Side-chain replacements in a minibinder against a monooxygenase

The target is a protein of the antibiotic biosynthesis monooxygenase subfamily.

Target sequence: MAVWEIVRITVPEGEQEDFETVVRRYLPALQEEKGCLDLKLLRATDAEGALLLCVAWESKEYHTEVFTKTETFAEFAGVMAPYFVSPPEAFHAEVVINGLDSTR

Starting binder sequence: NNNKLEVEKYPLPDGVYMVRKRRGGKRAGIVYRKEDHEILAVMVVEKDKDGNPSIERLKPSDERYKRLIQ

Computed backbone of the complex, before any changes:
């Protein structure tokens, strides 16, 4: 069952587009991670400089025990961190309600 | 003092140090393994001449690498 990692990130004013560019550059490497099922980078439209990095992992253990040992993690974490204004808030979540009525 | 690089390191969760120069805008990230503190990567991010993010992973032989991990 997929587990979502949710990371709230705040970047300095004027650096949001650069941060998004950096994340985009690592998407090909993340796509090669078999246990990385999806990634969404959401831009807050009513909170300046705030973004949500949402990553679907095949399991929590894939994220915390496998991915964190990869070169992709080391580089990706190392390039994102310089943009952080403060330590990001992060947690894992599971989907308990999946969407709208699909009987249509 | 006058020729020394002054940096500030801020530890983050998951084994990352955010590194800023005291003066100027260059920034770095140092990723380490929390269990034994092995350095996994040292990344530098800055703008290139066209205003785009420029990313460089430093090798351990680079003097910048050595100064950053002190």
């Amino acid at each position: 069952m997929a587990v979502w990692e949710i990371v709230r990130i705040t970047v300095p004013e004027g650096e949001q587009e650069d941060f998004e560019t950096v994340v985009r550059r690592y998407l090909p490497a993340l796509q090669e991670e078999k246990g990385c099922l999806d990634l969404k980078l959401l831009r807050a439209t009513d909170a300046e400089g705030a973004l949500l990095l949402c990553v679907a992992w095949e399991s929590k253990e894939y994220h915390t025990e496998v991915f964190t040992k990869t070169e992709t993690f080391a580089e990706f974490a190392g390039v994102m961190a310089p943009y952080f204004v403060s330590p990001p808030e992060a947690f894992h979540a599971e989907v308990v309600i999946n969407g709208l009525d699909s009987t249509r | 003092n006058n020729n020394k690089l002054e940096v500030e390191k801020y530890p983050l969760p998951d084994g990352v140090y955010m590194v800023r120069k005291r003066r100027g805008g260059k920034r770095a990230g140092i990723v380490y393994r929390k269990e034994d503190h092995e350095i996994l990567a040292v990344m530098v991010v800055e703008k290139d001449k066209d205003g785009n993010p420029s990313i460089e992973r430093l090798k351990p032989s680079d003097e910048r690498y050595k100064r950053l991990i002190q």

Every structure here, and every gain, loss or tie in binding, is computed rather than measured.

Problem. The starting design is our incumbent, the best so far. Its Met43, on strand 4, rests against the target's helical Glu75, Gly78 and Val79. Does changing methionine 43 to glutamine reduce binding?

Solution. Yes, predicted binding falls. Gln43 hydrogen-bonds to the backbone of target Glu75 and still meets Gly78, but loses Val79. This patch probably prefers a nonpolar partner.

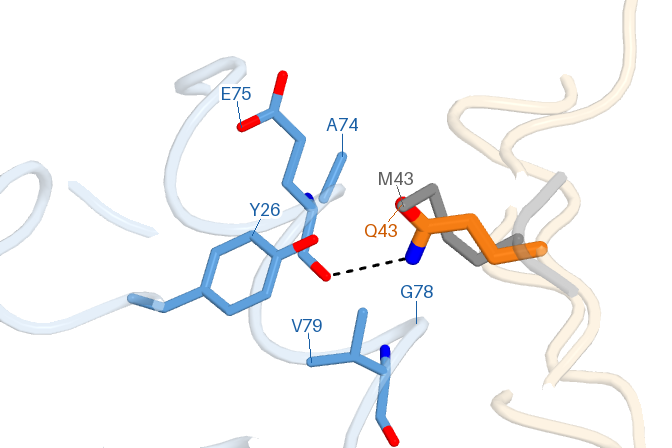
Methionine 43 to glutamine, with the old side chain gray, the new one orange, and target residues including Glu75, Gly78 and Val79 blue. Dashes in these pictures mark polar contacts in a single prediction; some don't hold up in repeat predictions, and the text doesn't count them.

Problem. Binder Pro53, on strand 5, touches target Asp18, Thr21 and Val22, and its backbone hydrogen-bonds to Arg25. Compare the proline 53 to isoleucine variant with the incumbent: which binds more tightly?

Solution. The variant is predicted to, and becomes the incumbent. Ile53 keeps those contacts except Val22, while binder Arg27, Lys47 and Ile55 gain packing against target Tyr83, Asp18 and Arg25, respectively. Removing proline's rigid ring may let the surrounding strands settle closer.

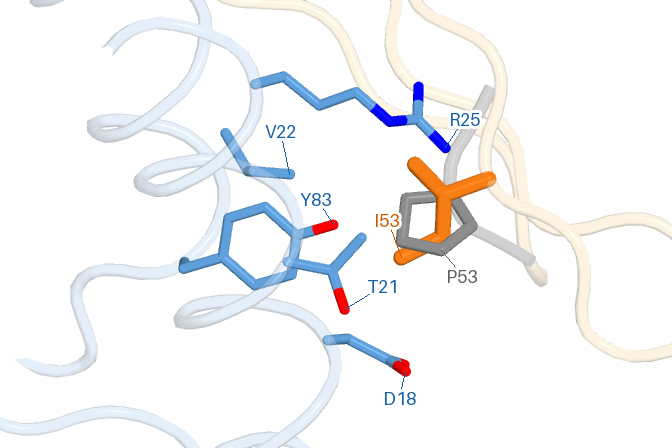
Proline 53 to isoleucine, beside target Asp18, Thr21, Val22 and Arg25.

Problem. Binder Arg27, on strand 3, forms a salt bridge with target Glu15 and lies against Pro82 and Tyr83. Binder Val45, on strand 4, meets target Val79 and Tyr83. If arginine 27 to leucine and valine 45 to alanine were the only differences, would binding remain the same?

Solution. Yes, it is predicted to stay about level, so the incumbent stands. Leu27 loses the salt bridge but retains the packing, and Ala45 only grazes target Val79. Arginine's hydrocarbon stem may supply much of its value here.

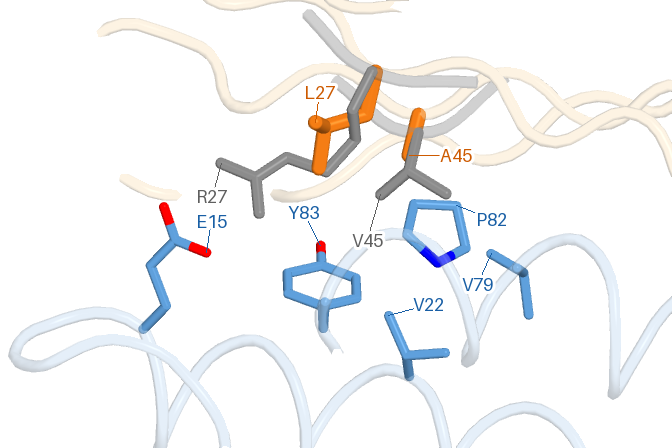
Arginine 27 to leucine and valine 45 to alanine, near target Glu15, Val79, Pro82 and Tyr83.

Problem. Binder Arg20, on strand 2, touches target Ala81 and Pro82 and hydrogen-bonds to the Phe84 backbone. Binder Lys47, on strand 4, forms a salt bridge with target Asp18. How does a variant with arginine 20 to tryptophan and lysine 47 to threonine compare in affinity?

Solution. It is predicted to fall far short of the incumbent. No reliable bound arrangement emerges, so there are no new contacts to read. Tryptophan's bulk, the lost charges or both could be responsible.

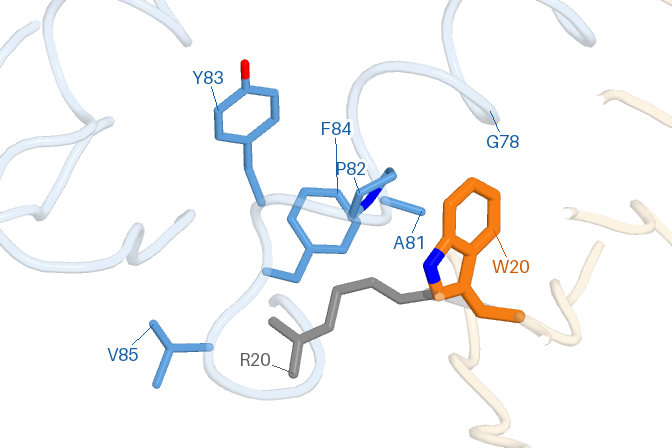
Arginine 20 to tryptophan, with target Ala81, Pro82 and Phe84.

Problem. Binder Leu12, on strand 1, brushes target Ala77 and Phe84. Binder Arg57, on strand 5, forms salt bridges with target Glu71 and Glu75. Would leucine 12 to alanine with arginine 57 to phenylalanine make binding any different?

Solution. Yes, modelled binding is much weaker. Ala12 makes no lasting contact, and Phe57 lies against target Tyr26, Glu75 and Val79. That packing may be a poor trade for pairing with the glutamates, though the shortened leucine could share the blame.

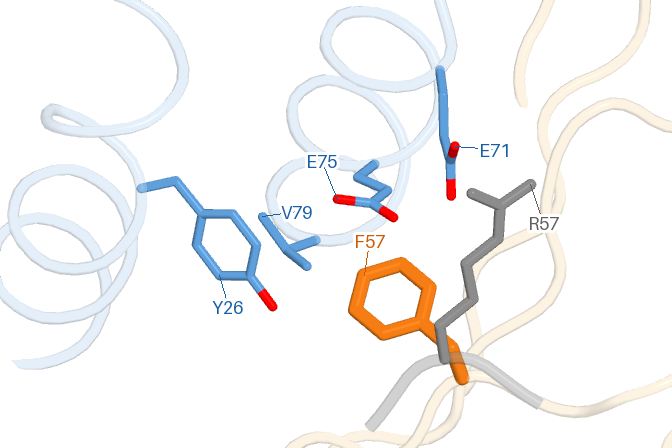
Arginine 57 to phenylalanine, among target Tyr26, Glu71, Glu75 and Val79.

Problem. Binder Tyr10, on strand 1, lies along the target loop at Phe84, Ser86 and Pro87, hydrogen-bonding to the backbone of Phe84 and Val85. Binder Arg20 also bonds to that Phe84 backbone. Assess whether tyrosine 10 to histidine with arginine 20 to tyrosine is likely to gain or lose affinity.

Solution. Likely neither; computed affinity holds, and the incumbent stays. His10 touches only target Ser86, while Tyr20 keeps target Pro82 and the Phe84 hydrogen bond. New packing by binder Pro13 and Asp14 may offset the losses.

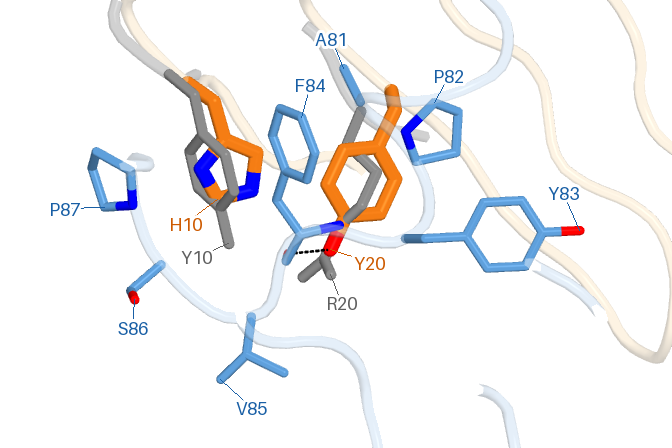
Tyrosine 10 to histidine and arginine 20 to tyrosine, along target Pro82, Phe84, Ser86 and Pro87.

Problem. Binder Arg20 and Arg27 both touch target Pro82, and reach the Phe84 backbone and Glu15, respectively. Does arginine 20 to leucine with arginine 27 to alanine reduce binding?

Solution. Yes, predicted binding drops sharply. Both new residues touch only target Pro82, and binder Arg22 also loses its salt bridge to target Glu15. Leucine at 27 was tolerated while still reaching target Tyr83, so alanine may be too short, but neither replacement is tested alone.

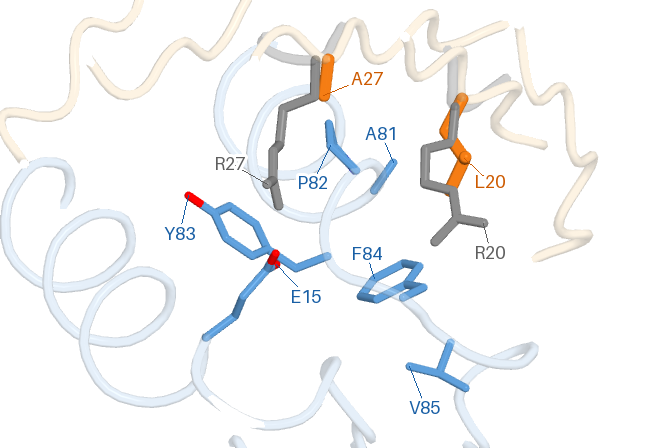
Arginine 20 to leucine and arginine 27 to alanine, near target Glu15, Pro82, Tyr83 and Phe84.

Problem. Binder Tyr10 and Arg20 both hydrogen-bond to the target loop's backbone. Compare the incumbent with a variant carrying tyrosine 10 to isoleucine and arginine 20 to valine: which binds more tightly?

Solution. The variant does in the prediction, and both replacements carry forward. Those hydrogen bonds vanish, but Ile10 sits against target Phe84 and Pro87, Val20 covers target Ala81 and Pro82, and binder Leu12 gains target Pro88. Compact branched side chains plausibly suit this nonpolar stretch, although the credit belongs to the pair.

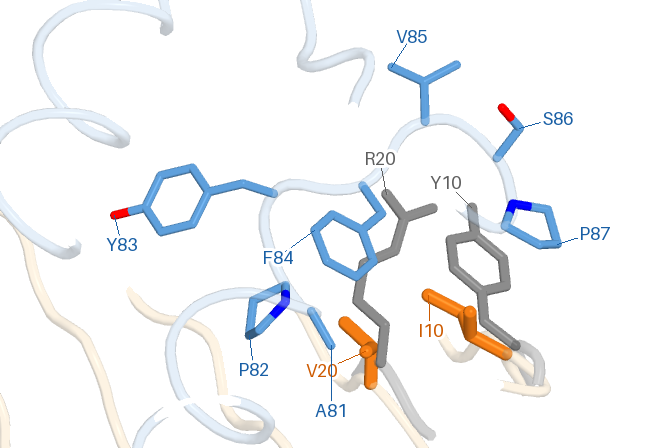
Tyrosine 10 to isoleucine and arginine 20 to valine, beside target Ala81, Pro82, Phe84 and Pro87.

Problem. Binder Arg22, on strand 2, hydrogen-bonds to the target backbone at Pro82 and Phe84, while binder Val45 meets target Val79 and Tyr83. With only arginine 22 to threonine and valine 45 to leucine changed, would binding remain the same?

Solution. No, it is expected to decrease greatly. Leu45 keeps valine's partners, but Thr22 has no stable hold on the target. The missing hydrogen bonds are a likely cause, though crowding by leucine cannot be excluded.

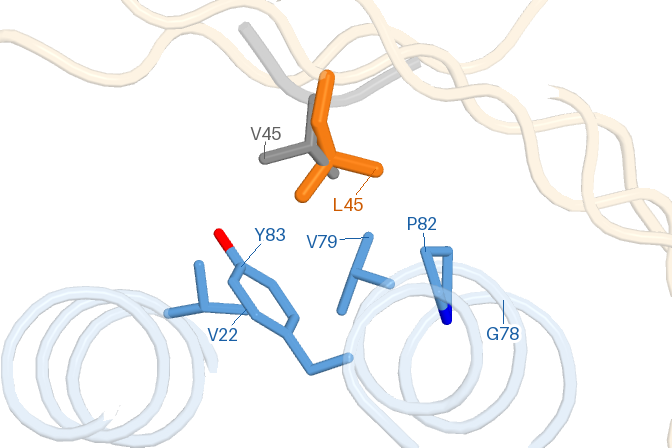
Valine 45 to leucine, with target Val79, Pro82 and Tyr83.

Problem. Binder Lys47 both leans on target Asp18 and pairs with its charge. How does the lysine 47 to phenylalanine variant compare with the incumbent in affinity?

Solution. Its predicted affinity falls short. Phe47 touches target Asp18 and Thr21 but cannot form a salt bridge, suggesting that this acidic spot values a positive charge above extra packing.

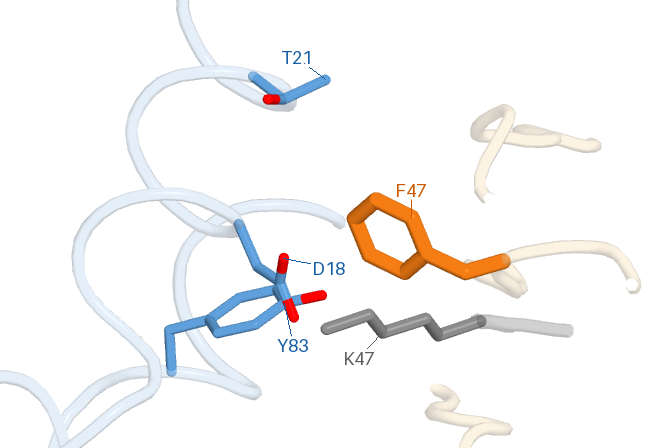
Lysine 47 to phenylalanine, near target Asp18, Thr21 and Tyr83.

Problem. Binder Pro11, on strand 1, rests on target Pro87. Would proline 11 to leucine leave binding any different?

Solution. No, modelled binding is essentially unchanged, and proline stays. Leu11 makes no persistent contact, and binder Ile10 also lets go of target Pro87, so that contact seems to contribute little.

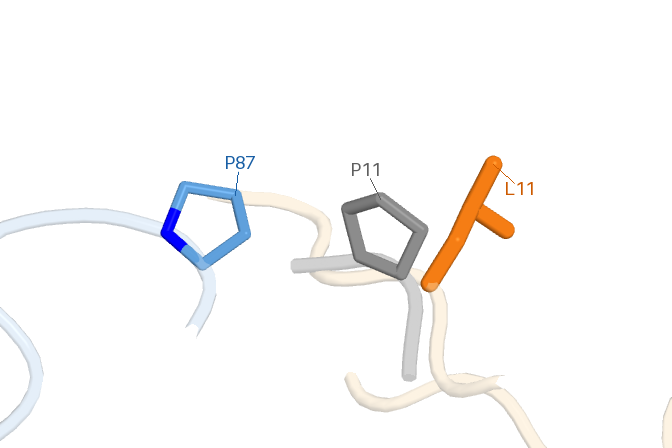
Proline 11 to leucine, beside target Pro87.

Problem. Return to binder Lys47 and its salt bridge with target Asp18. Is lysine 47 to arginine likely to gain or lose affinity?

Solution. Likely neither; predicted affinity holds, and lysine remains. Arg47 preserves the salt bridge. Set beside the phenylalanine result, this supports charge as the useful property here.

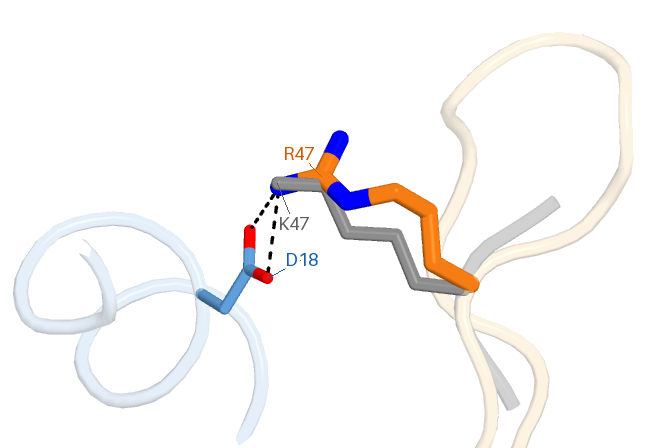
Lysine 47 to arginine, with target Asp18.

Problem. Binder Arg27 engages target Glu15, Pro82 and Tyr83, and binder Ile53 engages target Asp18, Thr21 and Arg25. Does arginine 27 to tyrosine with isoleucine 53 to tryptophan reduce binding?

Solution. Yes, the predicted loss is large. The variant cannot be placed on the target with confidence, so contacts offer no explanation. One or both rings may be too bulky.

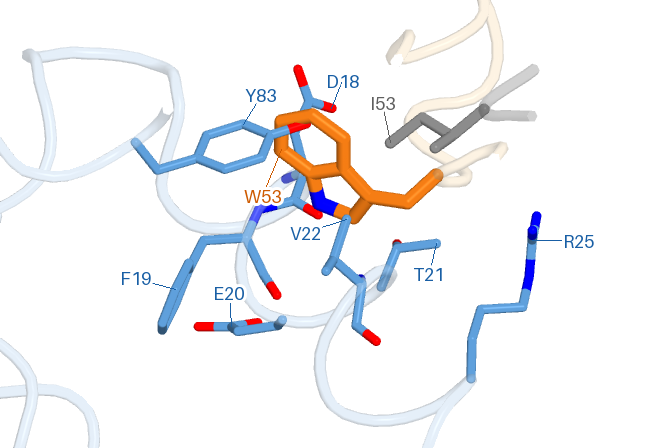
Isoleucine 53 to tryptophan, with the variant laid onto the incumbent's pose near target Asp18, Thr21, Val22 and Arg25.

Problem. Binder Val20 covers target Ala81 and Pro82. Compare the valine 20 to phenylalanine variant with the incumbent: which binds more tightly?

Solution. The incumbent is predicted to. Phe20 keeps only target Pro82, and binder Arg27 loses its hydrogen bond to that residue's backbone. The ring probably fits less neatly than valine, though the earlier tie involving tyrosine shows that a ring can be accommodated in another setting.

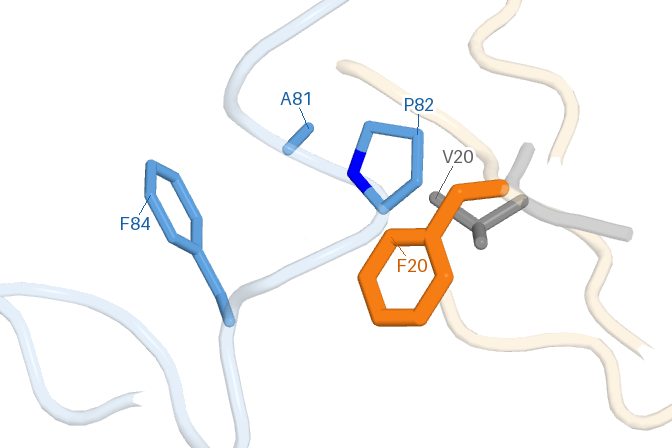
Valine 20 to phenylalanine, near target Ala81, Pro82 and Phe84.

Problem. Binder Met18, on strand 2, lies across the target helix at Ala77, Gly78 and Ala81. If methionine 18 to alanine were the only difference, would binding remain the same?

Solution. No, computed binding increases, and this variant becomes the incumbent. Ala18 merely skims target Ala81, but binder Pro13 gains target Pro88 and Ala90, and binder Asp14 hydrogen-bonds to target His63. Removing bulk may let the sheet seat better, improving contacts some distance away.

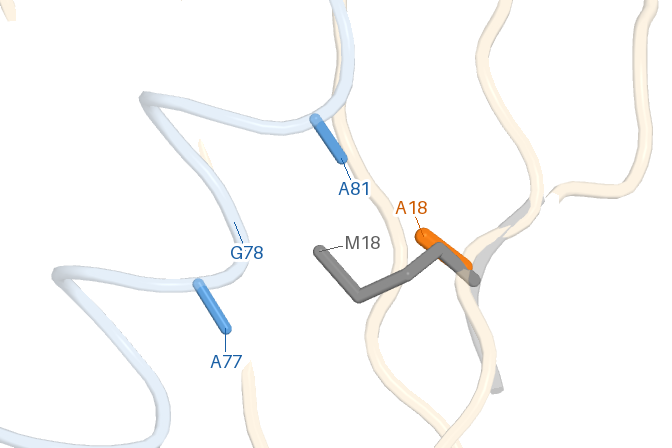
Methionine 18 to alanine, opposite target Ala77, Gly78 and Ala81.

Problem. Binder Leu40, on strand 4, only just reaches target Glu71 and Ala74. How does the leucine 40 to isoleucine variant compare in affinity?

Solution. It closely matches the incumbent in the prediction and is not kept. Ile40 sits more firmly on target Ala74, while binder Ile55 loses target Val79, perhaps an even exchange.

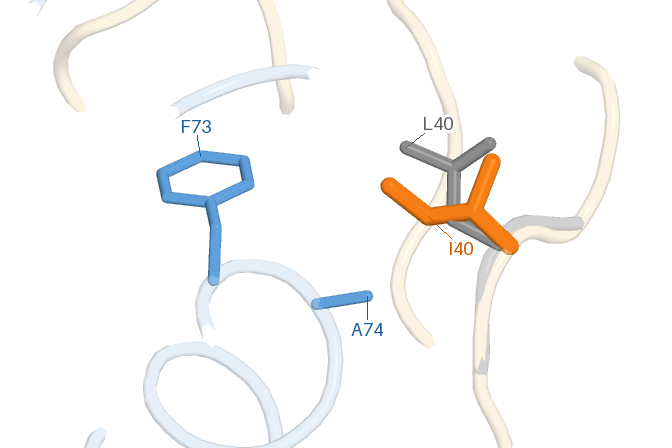
Leucine 40 to isoleucine, beside target Phe73 and Ala74.

Problem. Binder Ser54, on strand 5, has a glancing contact with target Arg25. Would serine 54 to aspartate alter binding?

Solution. No, essentially no change is predicted, and serine stays. Asp54 finds no steady partner on the target. An opposite charge nearby does not guarantee a salt bridge.

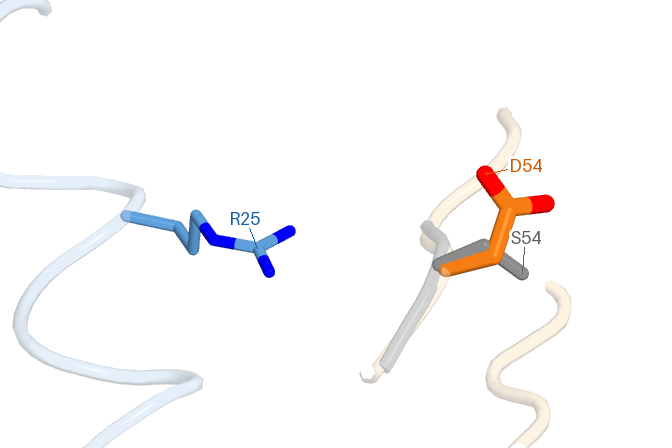
Serine 54 to aspartate, near target Arg25.

Problem. Binder Asn2, in a loop, has no regular target contact, while binder Met43 covers target Glu75, Gly78 and Val79. Assess whether asparagine 2 to serine with methionine 43 to valine gains or loses affinity.

Solution. Probably neither; modelled affinity holds, and the incumbent remains. Ser2 is likewise unengaged, and Val43 keeps methionine's partners. Given the glutamine result, nonpolar character appears to matter more than length at 43.

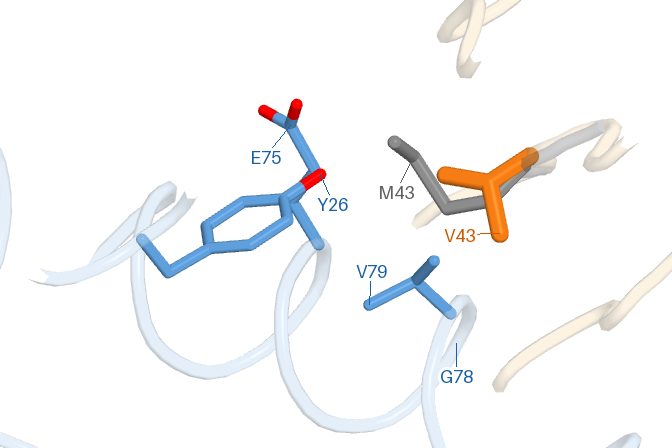
Methionine 43 to valine, with target Tyr26, Glu75, Gly78 and Val79.

Problem. Binder Pro11 touches target Pro87, and binder Leu40 grazes target Glu71 and Ala74. Does proline 11 to isoleucine with leucine 40 to isoleucine reduce binding?

Solution. No, predicted binding holds, and neither is adopted. Ile11 brushes target Pro87 and Pro88, and Ile40 again rests on target Ala74. Both positions seem tolerant of such nonpolar exchanges.

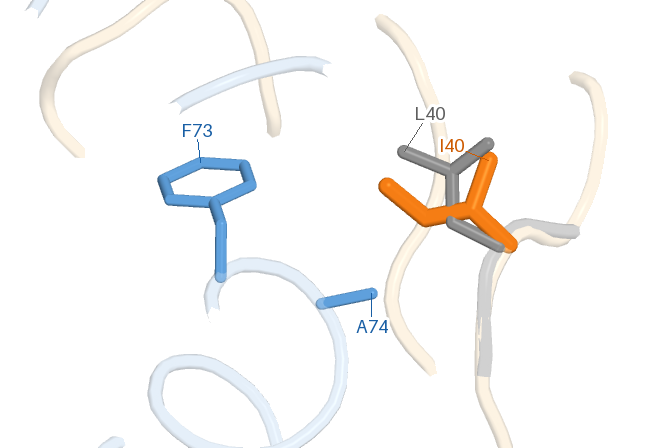
Leucine 40 to isoleucine in the paired variant, near target Phe73 and Ala74.

The best design overall carries tyrosine 10 to isoleucine, methionine 18 to alanine, arginine 20 to valine and proline 53 to isoleucine. It is predicted to bind far better than the start, with a confidently modelled interface.

Final binder sequence: NNNKLEVEKIPLPDGVYAVVKRRGGKRAGIVYRKEDHEILAVMVVEKDKDGNISIERLKPSDERYKRLIQ

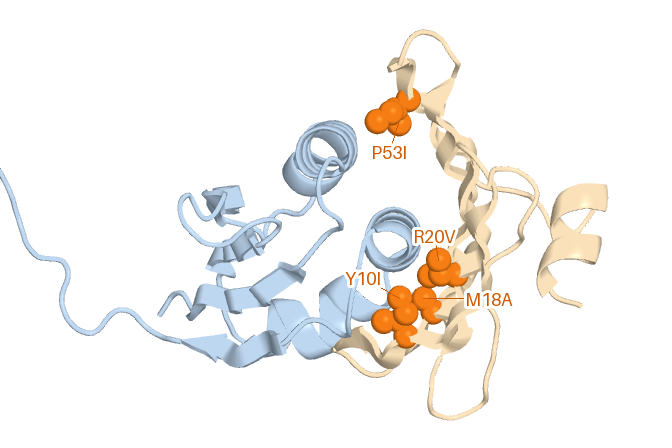
The whole final complex, with the target pale blue, the binder pale orange and the side chains that differ from the start as orange spheres.

What, then, does this target want? The predictions favor modest nonpolar side chains facing its helices and the adjoining loop: on the binder, alanine at 18, valine at 20 together with isoleucine at 10, methionine or valine at 43, and isoleucine at 53. Binder Leu12, Pro13, Val45 and Ile55 extend that modelled surface.

Around it, they favor lysine or arginine at binder position 47, facing target Asp18. Less certainly, since the evidence comes from paired replacements, they favor binder Arg57 facing target Glu71 and Glu75, binder Arg22 bonding to the target backbone, and a side chain at 27 long enough to reach target Tyr83. Binder positions 11, 40 and 54 tolerate the replacements tried.

The predictions argue against glutamine at binder position 43 and phenylalanine at 20 or 47, and suggest caution with tryptophan at 20 or 53, each tried only alongside another replacement.